Client: How does a small binder grip a patch where oily and aromatic side chains lie among charges of both signs? That is the problem posed by this site on a DUF3081 domain-containing protein from Vibrio.

The target sequence is: MRKHRLVTRDFLRIFDLVSTQGTNTEGVRELSGIRAWNDYDGYTCWLSYKDLDVTLMFHGNLEVRCEHDDTMNEFYALCESMSLVDSSAE

My starting design, a 69-residue helical minibinder, is: NEDEVDYLASHMARKFRRKIKGRKLSPDEVGQIAIQTALEVIEEEELDDEEFVQRILEEYFSIVEEILQ

Backbone model:
Amino acid sequence: MRKHRLVTRDFLRIFDLVSTQGTNTEGVRELSGIRAWNDYDGYTCWLSYKDLDVTLMFHGNLEVRCEHDDTMNEFYALCESMSLVDSSAE
Amino acid sequence: NEDEVDYLASHMARKFRRKIKGRKLSPDEVGQIAIQTALEVIEEEELDDEEFVQRILEEYFSIVEEILQ
Repeated sequence: MRKHRLVTRDFLRIFDLVSTQGTNTEGVRELSGIRAWNDYDGYTCWLSYKDLDVTLMFHGNLEVRCEHDDTMNEFYALCESMSLVDSSAE
Repeated sequence: NEDEVDYLASHMARKFRRKIKGRKLSPDEVGQIAIQTALEVIEEEELDDEEFVQRILEEYFSIVEEILQ
């Protein structure tokens, strides 16, 4: 089982794609099941996919919360299929 | 290289500042410009070292927050 870590560049690429091409419903953009939105009182960006939640705080690193490992694997495979993340060399 | 991190983060921040200068932008629009500017520089400079890029982005977004205060 490989260790996967979403890095800030990947987050930004995914967030940008979903925000520019996703369907907007009350400030939440959605593309291929990935949802993206911002919080207004801070520089916090959110992505969600099923039970996976990813938060980027401009002061800090990414925070990832996911109840099921299968969801994380699905998410990364989806992003690779959209050419938003590099294939792992490992 | 800390000097290169500082240089590239400052470069991104200067581009960001120029793009928002004199514009009436919503917070959402400003955030999108900040993100798009970072991606633009990463591509232009052909930055592919994940740890190096991570450090640049952390510094850059700290500067962005100061600009927007």

Consultant: Each swap in the binder has to be read against that mixed surface. All structures and outcomes here are computed predictions, not measurements.

Client: What happens with leucine 47 to lysine, glutamate 50 to alanine and glutamate 65 to methionine?

Consultant: Predicted affinity is about unchanged, so the starting design stays. Binder loop position 47 still hydrogen-bonds to target Arg9 through its backbone. On binder helix 3, Glu50 has little contact to lose, while Met65 keeps touching target Tyr43 and trades a hydrogen bond to target His59 for packing against target Phe58.

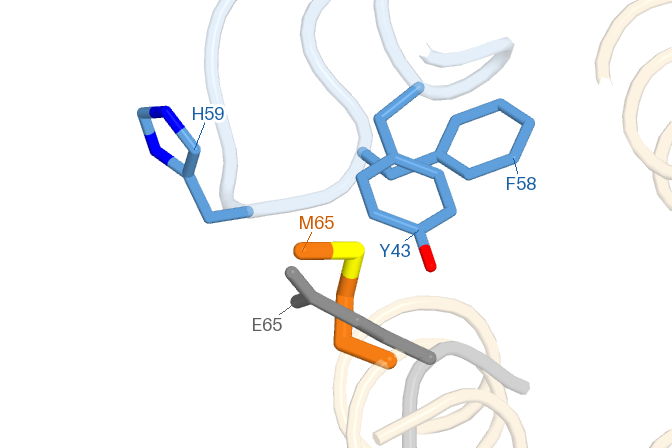
Glutamate 65 to methionine near target Tyr43, Phe58 and His59, with the old side chain gray, the new orange and target residues blue. These views use one predicted model apiece and draw its polar contacts as dashes; only those that persist from model to model count as bonds in the text.

Client: And valine 53 to isoleucine, glutamine 54 to leucine and valine 64 to isoleucine?

Consultant: Predicted affinity is higher, making this the best design so far. Binder position 53 shifts from target Arg9 to Thr8, and Leu54 rests against that threonine where glutamine made hydrogen bonds. Nonpolar packing around its methyl group may repay the lost bonds, though no swap is isolated. Binder Ile64 makes no lasting contact.

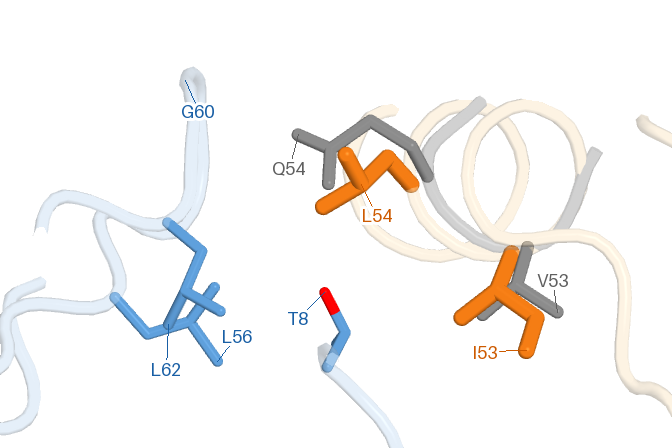
Glutamine 54 to leucine and valine 53 to isoleucine near target Thr8 and Gly60, with the old binder laid onto the new pose.

Client: What about valine 30 to phenylalanine, glutamine 36 to phenylalanine, glutamate 50 to methionine and isoleucine 53 to asparagine?

Consultant: That variant scores far below the best design so far and cannot be placed reliably. In the design it comes from, binder Glu50 now hydrogen-bonds to the backbone and side chain of target Thr8. Methionine cannot replace those bonds, which is one possible cause.

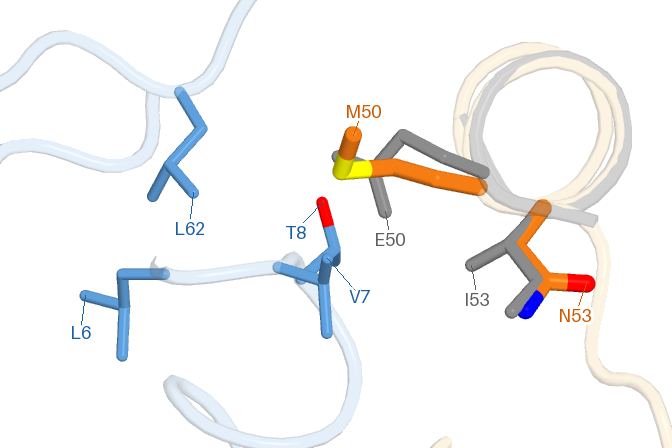
Glutamate 50 to methionine and isoleucine 53 to asparagine near target Val7 and Thr8, laid onto the earlier pose.

Client: Leucine 47 to histidine, glutamate 50 to histidine and leucine 54 to glutamine?

Consultant: These are expected to reduce affinity. Binder His50 touches target Val7 but loses glutamate's bonds to target Thr8, and binder Ile53 leaves that threonine too. Binder Gln54 hydrogen-bonds to target Thr8 and the Gly60 backbone, apparently too little compensation even with new packing elsewhere.

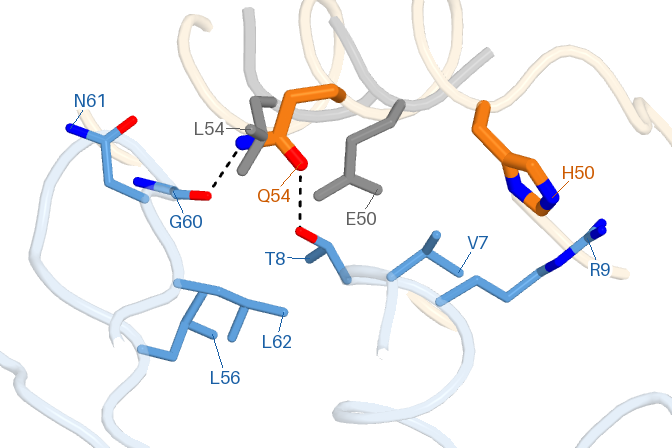
Leucine 54 to glutamine and glutamate 50 to histidine near target Val7, Thr8 and Gly60.

Client: How do leucine 39 to phenylalanine, aspartate 48 to glutamate, glutamate 50 to proline and glutamate 58 to aspartate fare?

Consultant: Predicted affinity is much lower, with no trustworthy pose. Leu39, on binder helix 2, normally nestles against target Leu12, Arg13 and Asp16, where a ring may be too bulky. Proline also removes binder Glu50's hydrogen-bonding carboxylate.

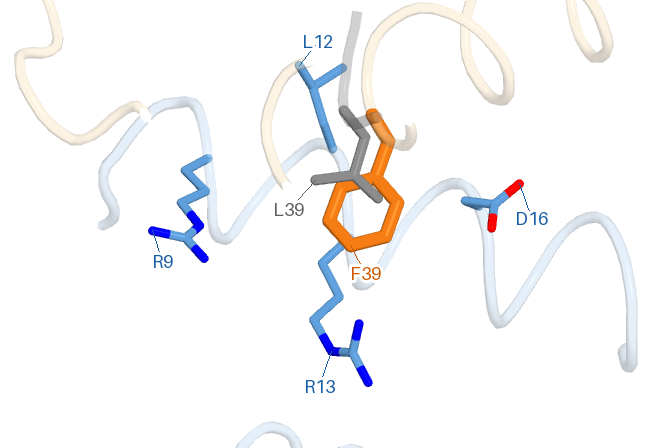
Leucine 39 to phenylalanine beside target Leu12, Arg13 and Asp16.

Client: Leucine 39 to proline, leucine 47 to methionine, phenylalanine 61 to leucine and glutamate 65 to asparagine?

Consultant: Together they are predicted to destabilize the complex greatly, and its geometry becomes uncertain. Proline lacks the backbone hydrogen a helix needs and may distort binder helix 2. Binder position 61 also loses the ring that lay against target Phe58.

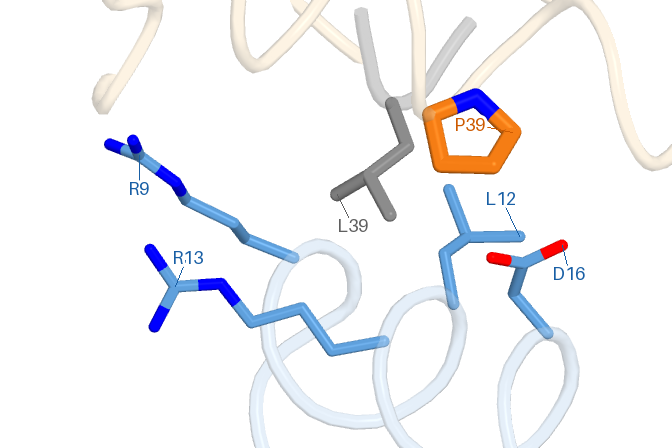
Leucine 39 to proline beside target Leu12, Arg13 and Asp16.

Client: What of proline 27 to glutamate, leucine 39 to alanine and glutamate 58 to arginine?

Consultant: This variant scores below the best design so far. Binder Ala39 only grazes target Leu12 and Asp16, and binder Ile35 loses that leucine too, suggesting alanine leaves the space underfilled. Binder Arg58 also makes less contact with target His59 than glutamate did.

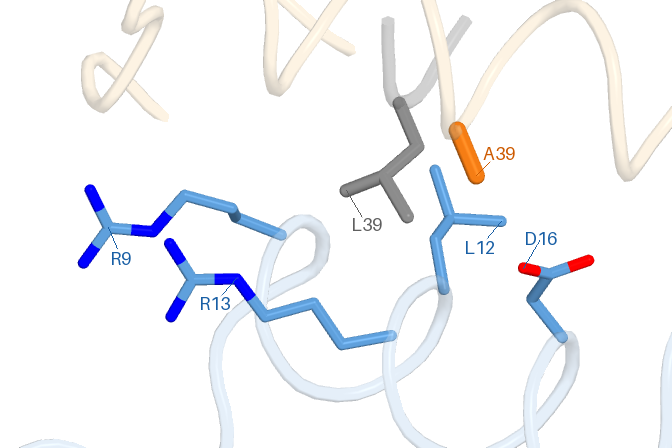
Leucine 39 to alanine beside target Leu12, Arg13 and Asp16.

Client: Isoleucine 35 to valine, glutamine 36 to histidine, glutamate 43 to aspartate and glutamate 50 to lysine?

Consultant: They are expected to reduce affinity sharply. Without a dependable pose, only the old contacts offer clues. Binder Ile35 sits among target Leu12, Phe15, Cys45 and Phe58, and binder Glu43 forms a salt bridge with target Arg13. Shortening both may loosen those contacts, while lysine cannot accept binder Glu50's hydrogen bonds.

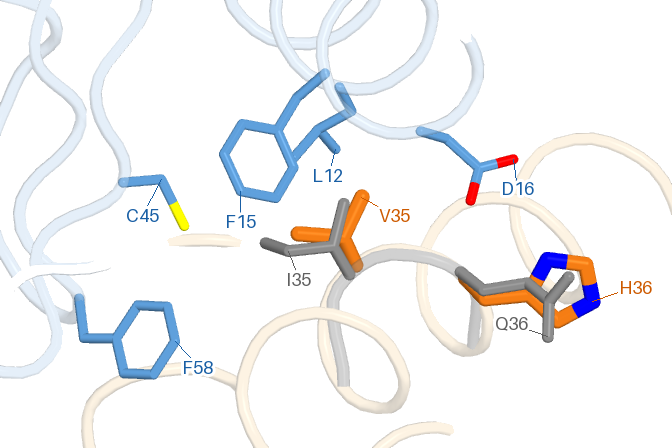
Isoleucine 35 to valine and glutamine 36 to histidine near target Leu12, Phe15 and Asp16.

Client: And aspartate 28 to serine, leucine 47 to glutamine and glutamate 65 to aspartate?

Consultant: The variant scores about level with the best design so far and is not kept. Binder Asp65, though shorter, preserves the hydrogen bond and packing with target Tyr43. Binder position 47 loses its backbone bond to target Arg9, while binder Pro27 gains contact with target Tyr40.

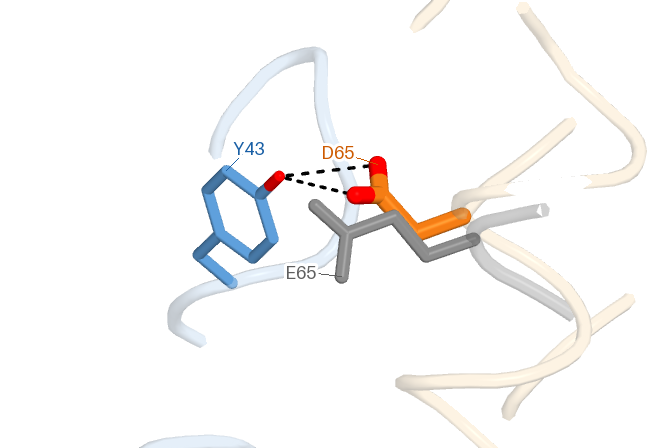
Glutamate 65 to aspartate beside target Tyr43.

Client: Isoleucine 42 to phenylalanine, leucine 47 to alanine, leucine 54 to glutamine and glutamate 65 to methionine?

Consultant: Predicted affinity hardly moves, so nothing carries forward. Binder Phe42 reaches target Leu12 as well as Arg9, binder Gln54 bonds to the target Gly60 backbone, and binder Met65 touches target Tyr43 without a hydrogen bond. Glutamine being tolerated here hints that its earlier setback owed more to losing binder Glu50.

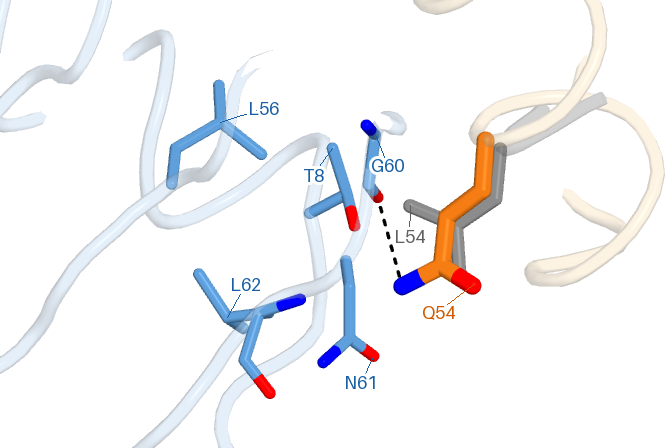
Leucine 54 to glutamine near target Thr8, Gly60 and Asn61.

Client: What comes of isoleucine 35 to leucine, glutamate 50 to leucine and glutamate 65 to arginine?

Consultant: Predicted affinity is far lower, and the binder finds no convincing placement. Leucine branches differently from isoleucine and may fit poorly beside target Phe15, but binder Glu50's hydrogen bonds go too, so the cause is unresolved.

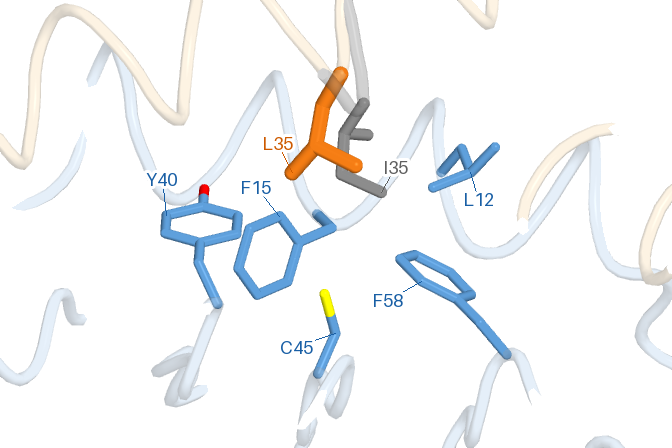
Isoleucine 35 to leucine among target Leu12, Phe15, Cys45 and Phe58.

Client: Glycine 31 to isoleucine, glutamine 36 to arginine, threonine 37 to serine and glutamate 58 to aspartate?

Consultant: These are expected to enhance affinity, and all four join the best design so far. On binder helix 2, Ile31 reaches target Asn38, Tyr40 and Phe58 where glycine offered almost nothing, and Arg36 turns a glancing contact with target Asp16 into a salt bridge. Binder Asp58 hydrogen-bonds to target His59, while binder Ser37 stays off the interface. Filled space and paired charges plausibly both help.

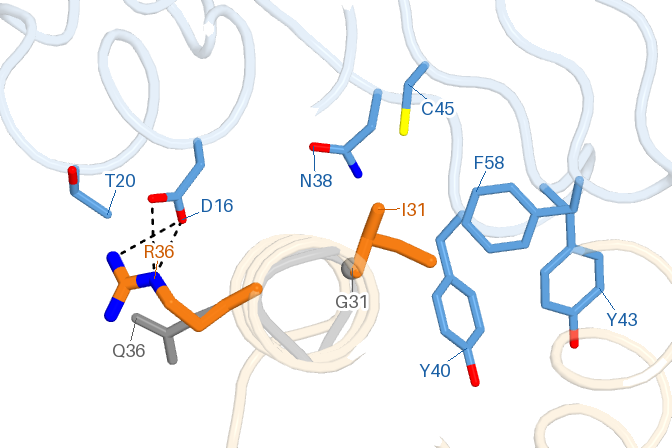
Glycine 31 to isoleucine and glutamine 36 to arginine near target Asp16, Asn38, Tyr40 and Phe58.

Client: How about arginine 36 to methionine, glutamate 43 to isoleucine, aspartate 48 to glutamate and phenylalanine 61 to leucine?

Consultant: That set is predicted to destabilize the complex severely, leaving no reliable pose. It removes the salt bridges to target Asp16 and Arg13 along with a ring against target Phe58, and any of these losses could contribute.

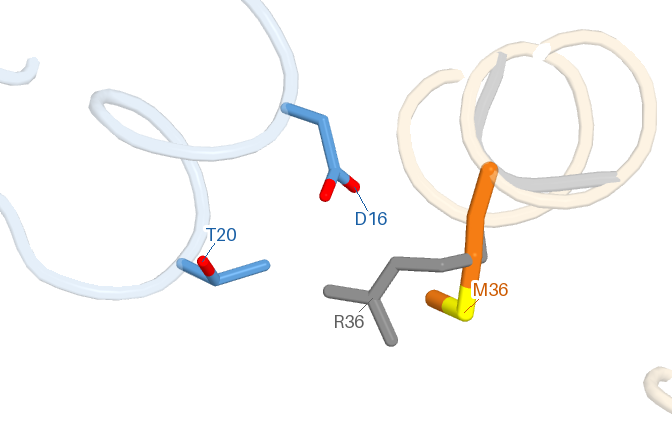
Arginine 36 to methionine near target Asp16 and Thr20, laid onto the earlier pose.

Client: Isoleucine 35 to leucine, leucine 39 to proline, leucine 57 to methionine and glutamate 65 to aspartate?

Consultant: This scores far below the best design so far. Binder Pro39 keeps target Leu12 but loses Arg13 and Asp16, binder Leu35 exchanges target Leu12 for Phe58, and the loop's bond to target Arg9 disappears. A proline disturbing binder helix 2 would fit that pattern.

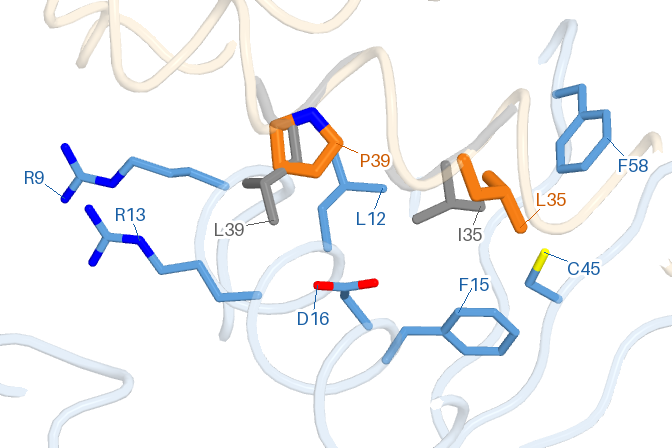
Isoleucine 35 to leucine and leucine 39 to proline near target Leu12, Arg13, Phe15 and Asp16.

Client: And glutamine 32 to lysine, leucine 39 to lysine, isoleucine 53 to threonine and glutamate 65 to glutamine?

Consultant: They are expected to reduce affinity greatly, and the arrangement is unclear. Binder Lys39 would bring a positive charge beside target Leu12 and Arg13, probably suiting neither. Binder Thr53 also offers target Thr8 less nonpolar surface.

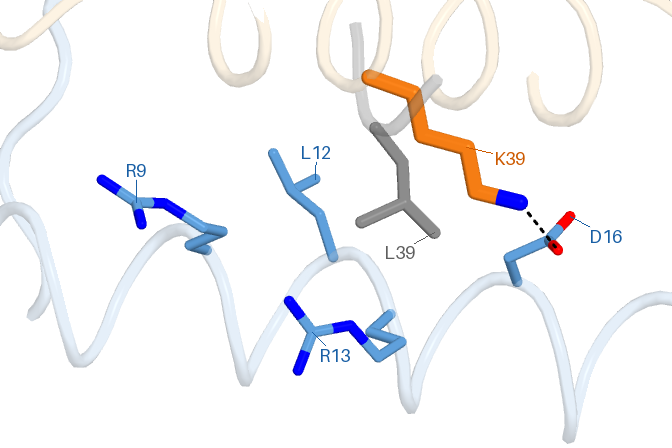
Leucine 39 to lysine beside target Leu12, Arg13 and Asp16.

Client: Leucine 47 to phenylalanine, isoleucine 53 to phenylalanine, leucine 54 to lysine and leucine 68 to alanine?

Consultant: Predicted affinity is much lower. Binder positions 53 and 54 both leave target Thr8, the ring moving to target Arg9 and the lysine bonding to target Asn61. Binder position 47 loses its backbone bond as well. The larger side chains may unseat this end of the interface.

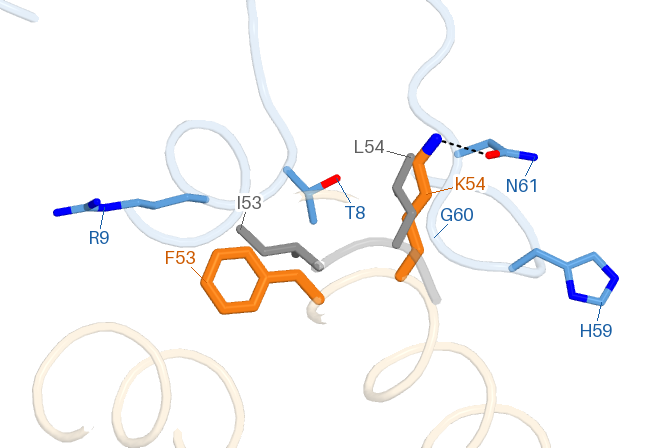
Leucine 54 to lysine and isoleucine 53 to phenylalanine near target Thr8, Arg9 and Asn61.

Client: What about aspartate 28 to leucine, leucine 39 to glutamate, glutamate 50 to serine and serine 62 to tyrosine?

Consultant: The variant scores far below the best design so far, with no credible docking. Binder Glu39 would put a negative charge against target Leu12 and Asp16. Binder Asp28's hydrogen bond to target Asn38 is also given up, and serine may be too short to reach target Thr8.

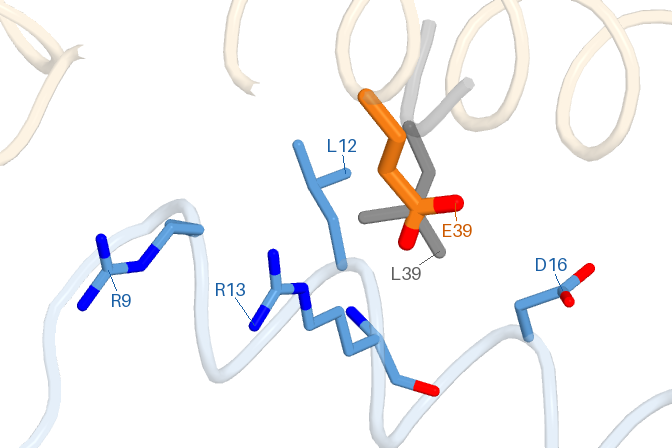
Leucine 39 to glutamate beside target Leu12, Arg13 and Asp16.

Client: Histidine 11 to arginine, isoleucine 42 to valine, tyrosine 60 to phenylalanine and phenylalanine 61 to histidine?

Consultant: These swaps are predicted to stabilize the complex, and all are kept. Binder Phe60 settles against target Phe58, where tyrosine had no steady contact, and binder His61 keeps that ring while adding target Tyr43. Binder Ala34 and Ile35 also reach target Phe58 as binder Ile31 leaves it. Enclosing that ring may outweigh the lost hydrogen bonds to target His59. Binder Val42 still touches target Arg9, and binder Arg11 has no lasting target contact.

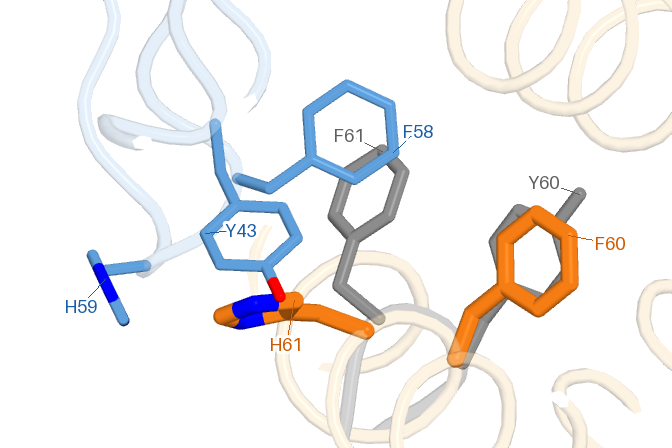
Phenylalanine 61 to histidine and tyrosine 60 to phenylalanine near target Tyr43, Phe58 and His59.

Client: Which design is best overall?

Consultant: That one. It scores far above the start and has a confidently predicted interface. It carries the new binder residues Arg11, Ile31, Arg36, Ser37, Val42, Ile53, Leu54, Asp58, Phe60, His61 and Ile64.

Its sequence is: NEDEVDYLASRMARKFRRKIKGRKLSPDEVIQIAIRSALEVVEEEELDDEEFILRILDEFHSIIEEILQ

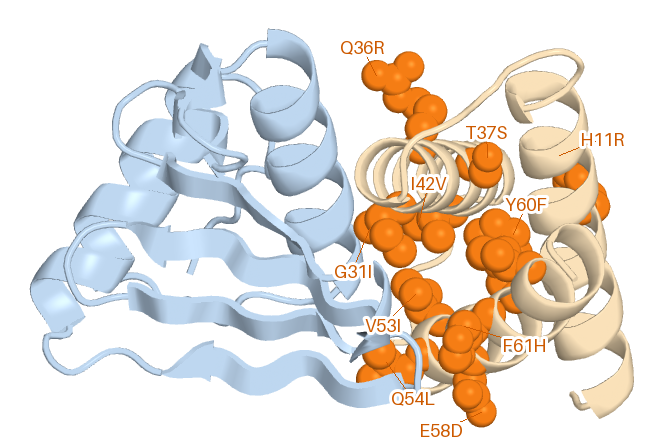
The whole final complex, with the target pale blue, the binder pale orange and side chains that differ from the start as orange spheres.

Client: So what does this target want from a binder?

Consultant: The swaps come in groups, so each preference is an inference. On binder helix 2, the predictions favor aliphatic side chains: Ile31 against target Tyr40, Ile35 among target Leu12, Phe15, Cys45 and Phe58, and Leu39 against target Leu12. Beside them, they favor complementary charges, with binder Arg36 facing target Asp16 and binder Glu43 facing target Arg13.

On binder helix 3, they favor nonpolar Ile53 and Leu54 around target Thr8, with Glu50 accepting its hydrogen bonds, although that glutamate seems dispensable in the starting design. They also favor rings at binder positions 60 and 61 against target Phe58. Binder positions 47 and 65 tolerate several side chains.

The predictions argue against charge, proline or a change of size at binder position 39, reshaping Ile35, dropping the salt bridges, crowding positions 53 and 54, or replacing Glu50 once it engages target Thr8.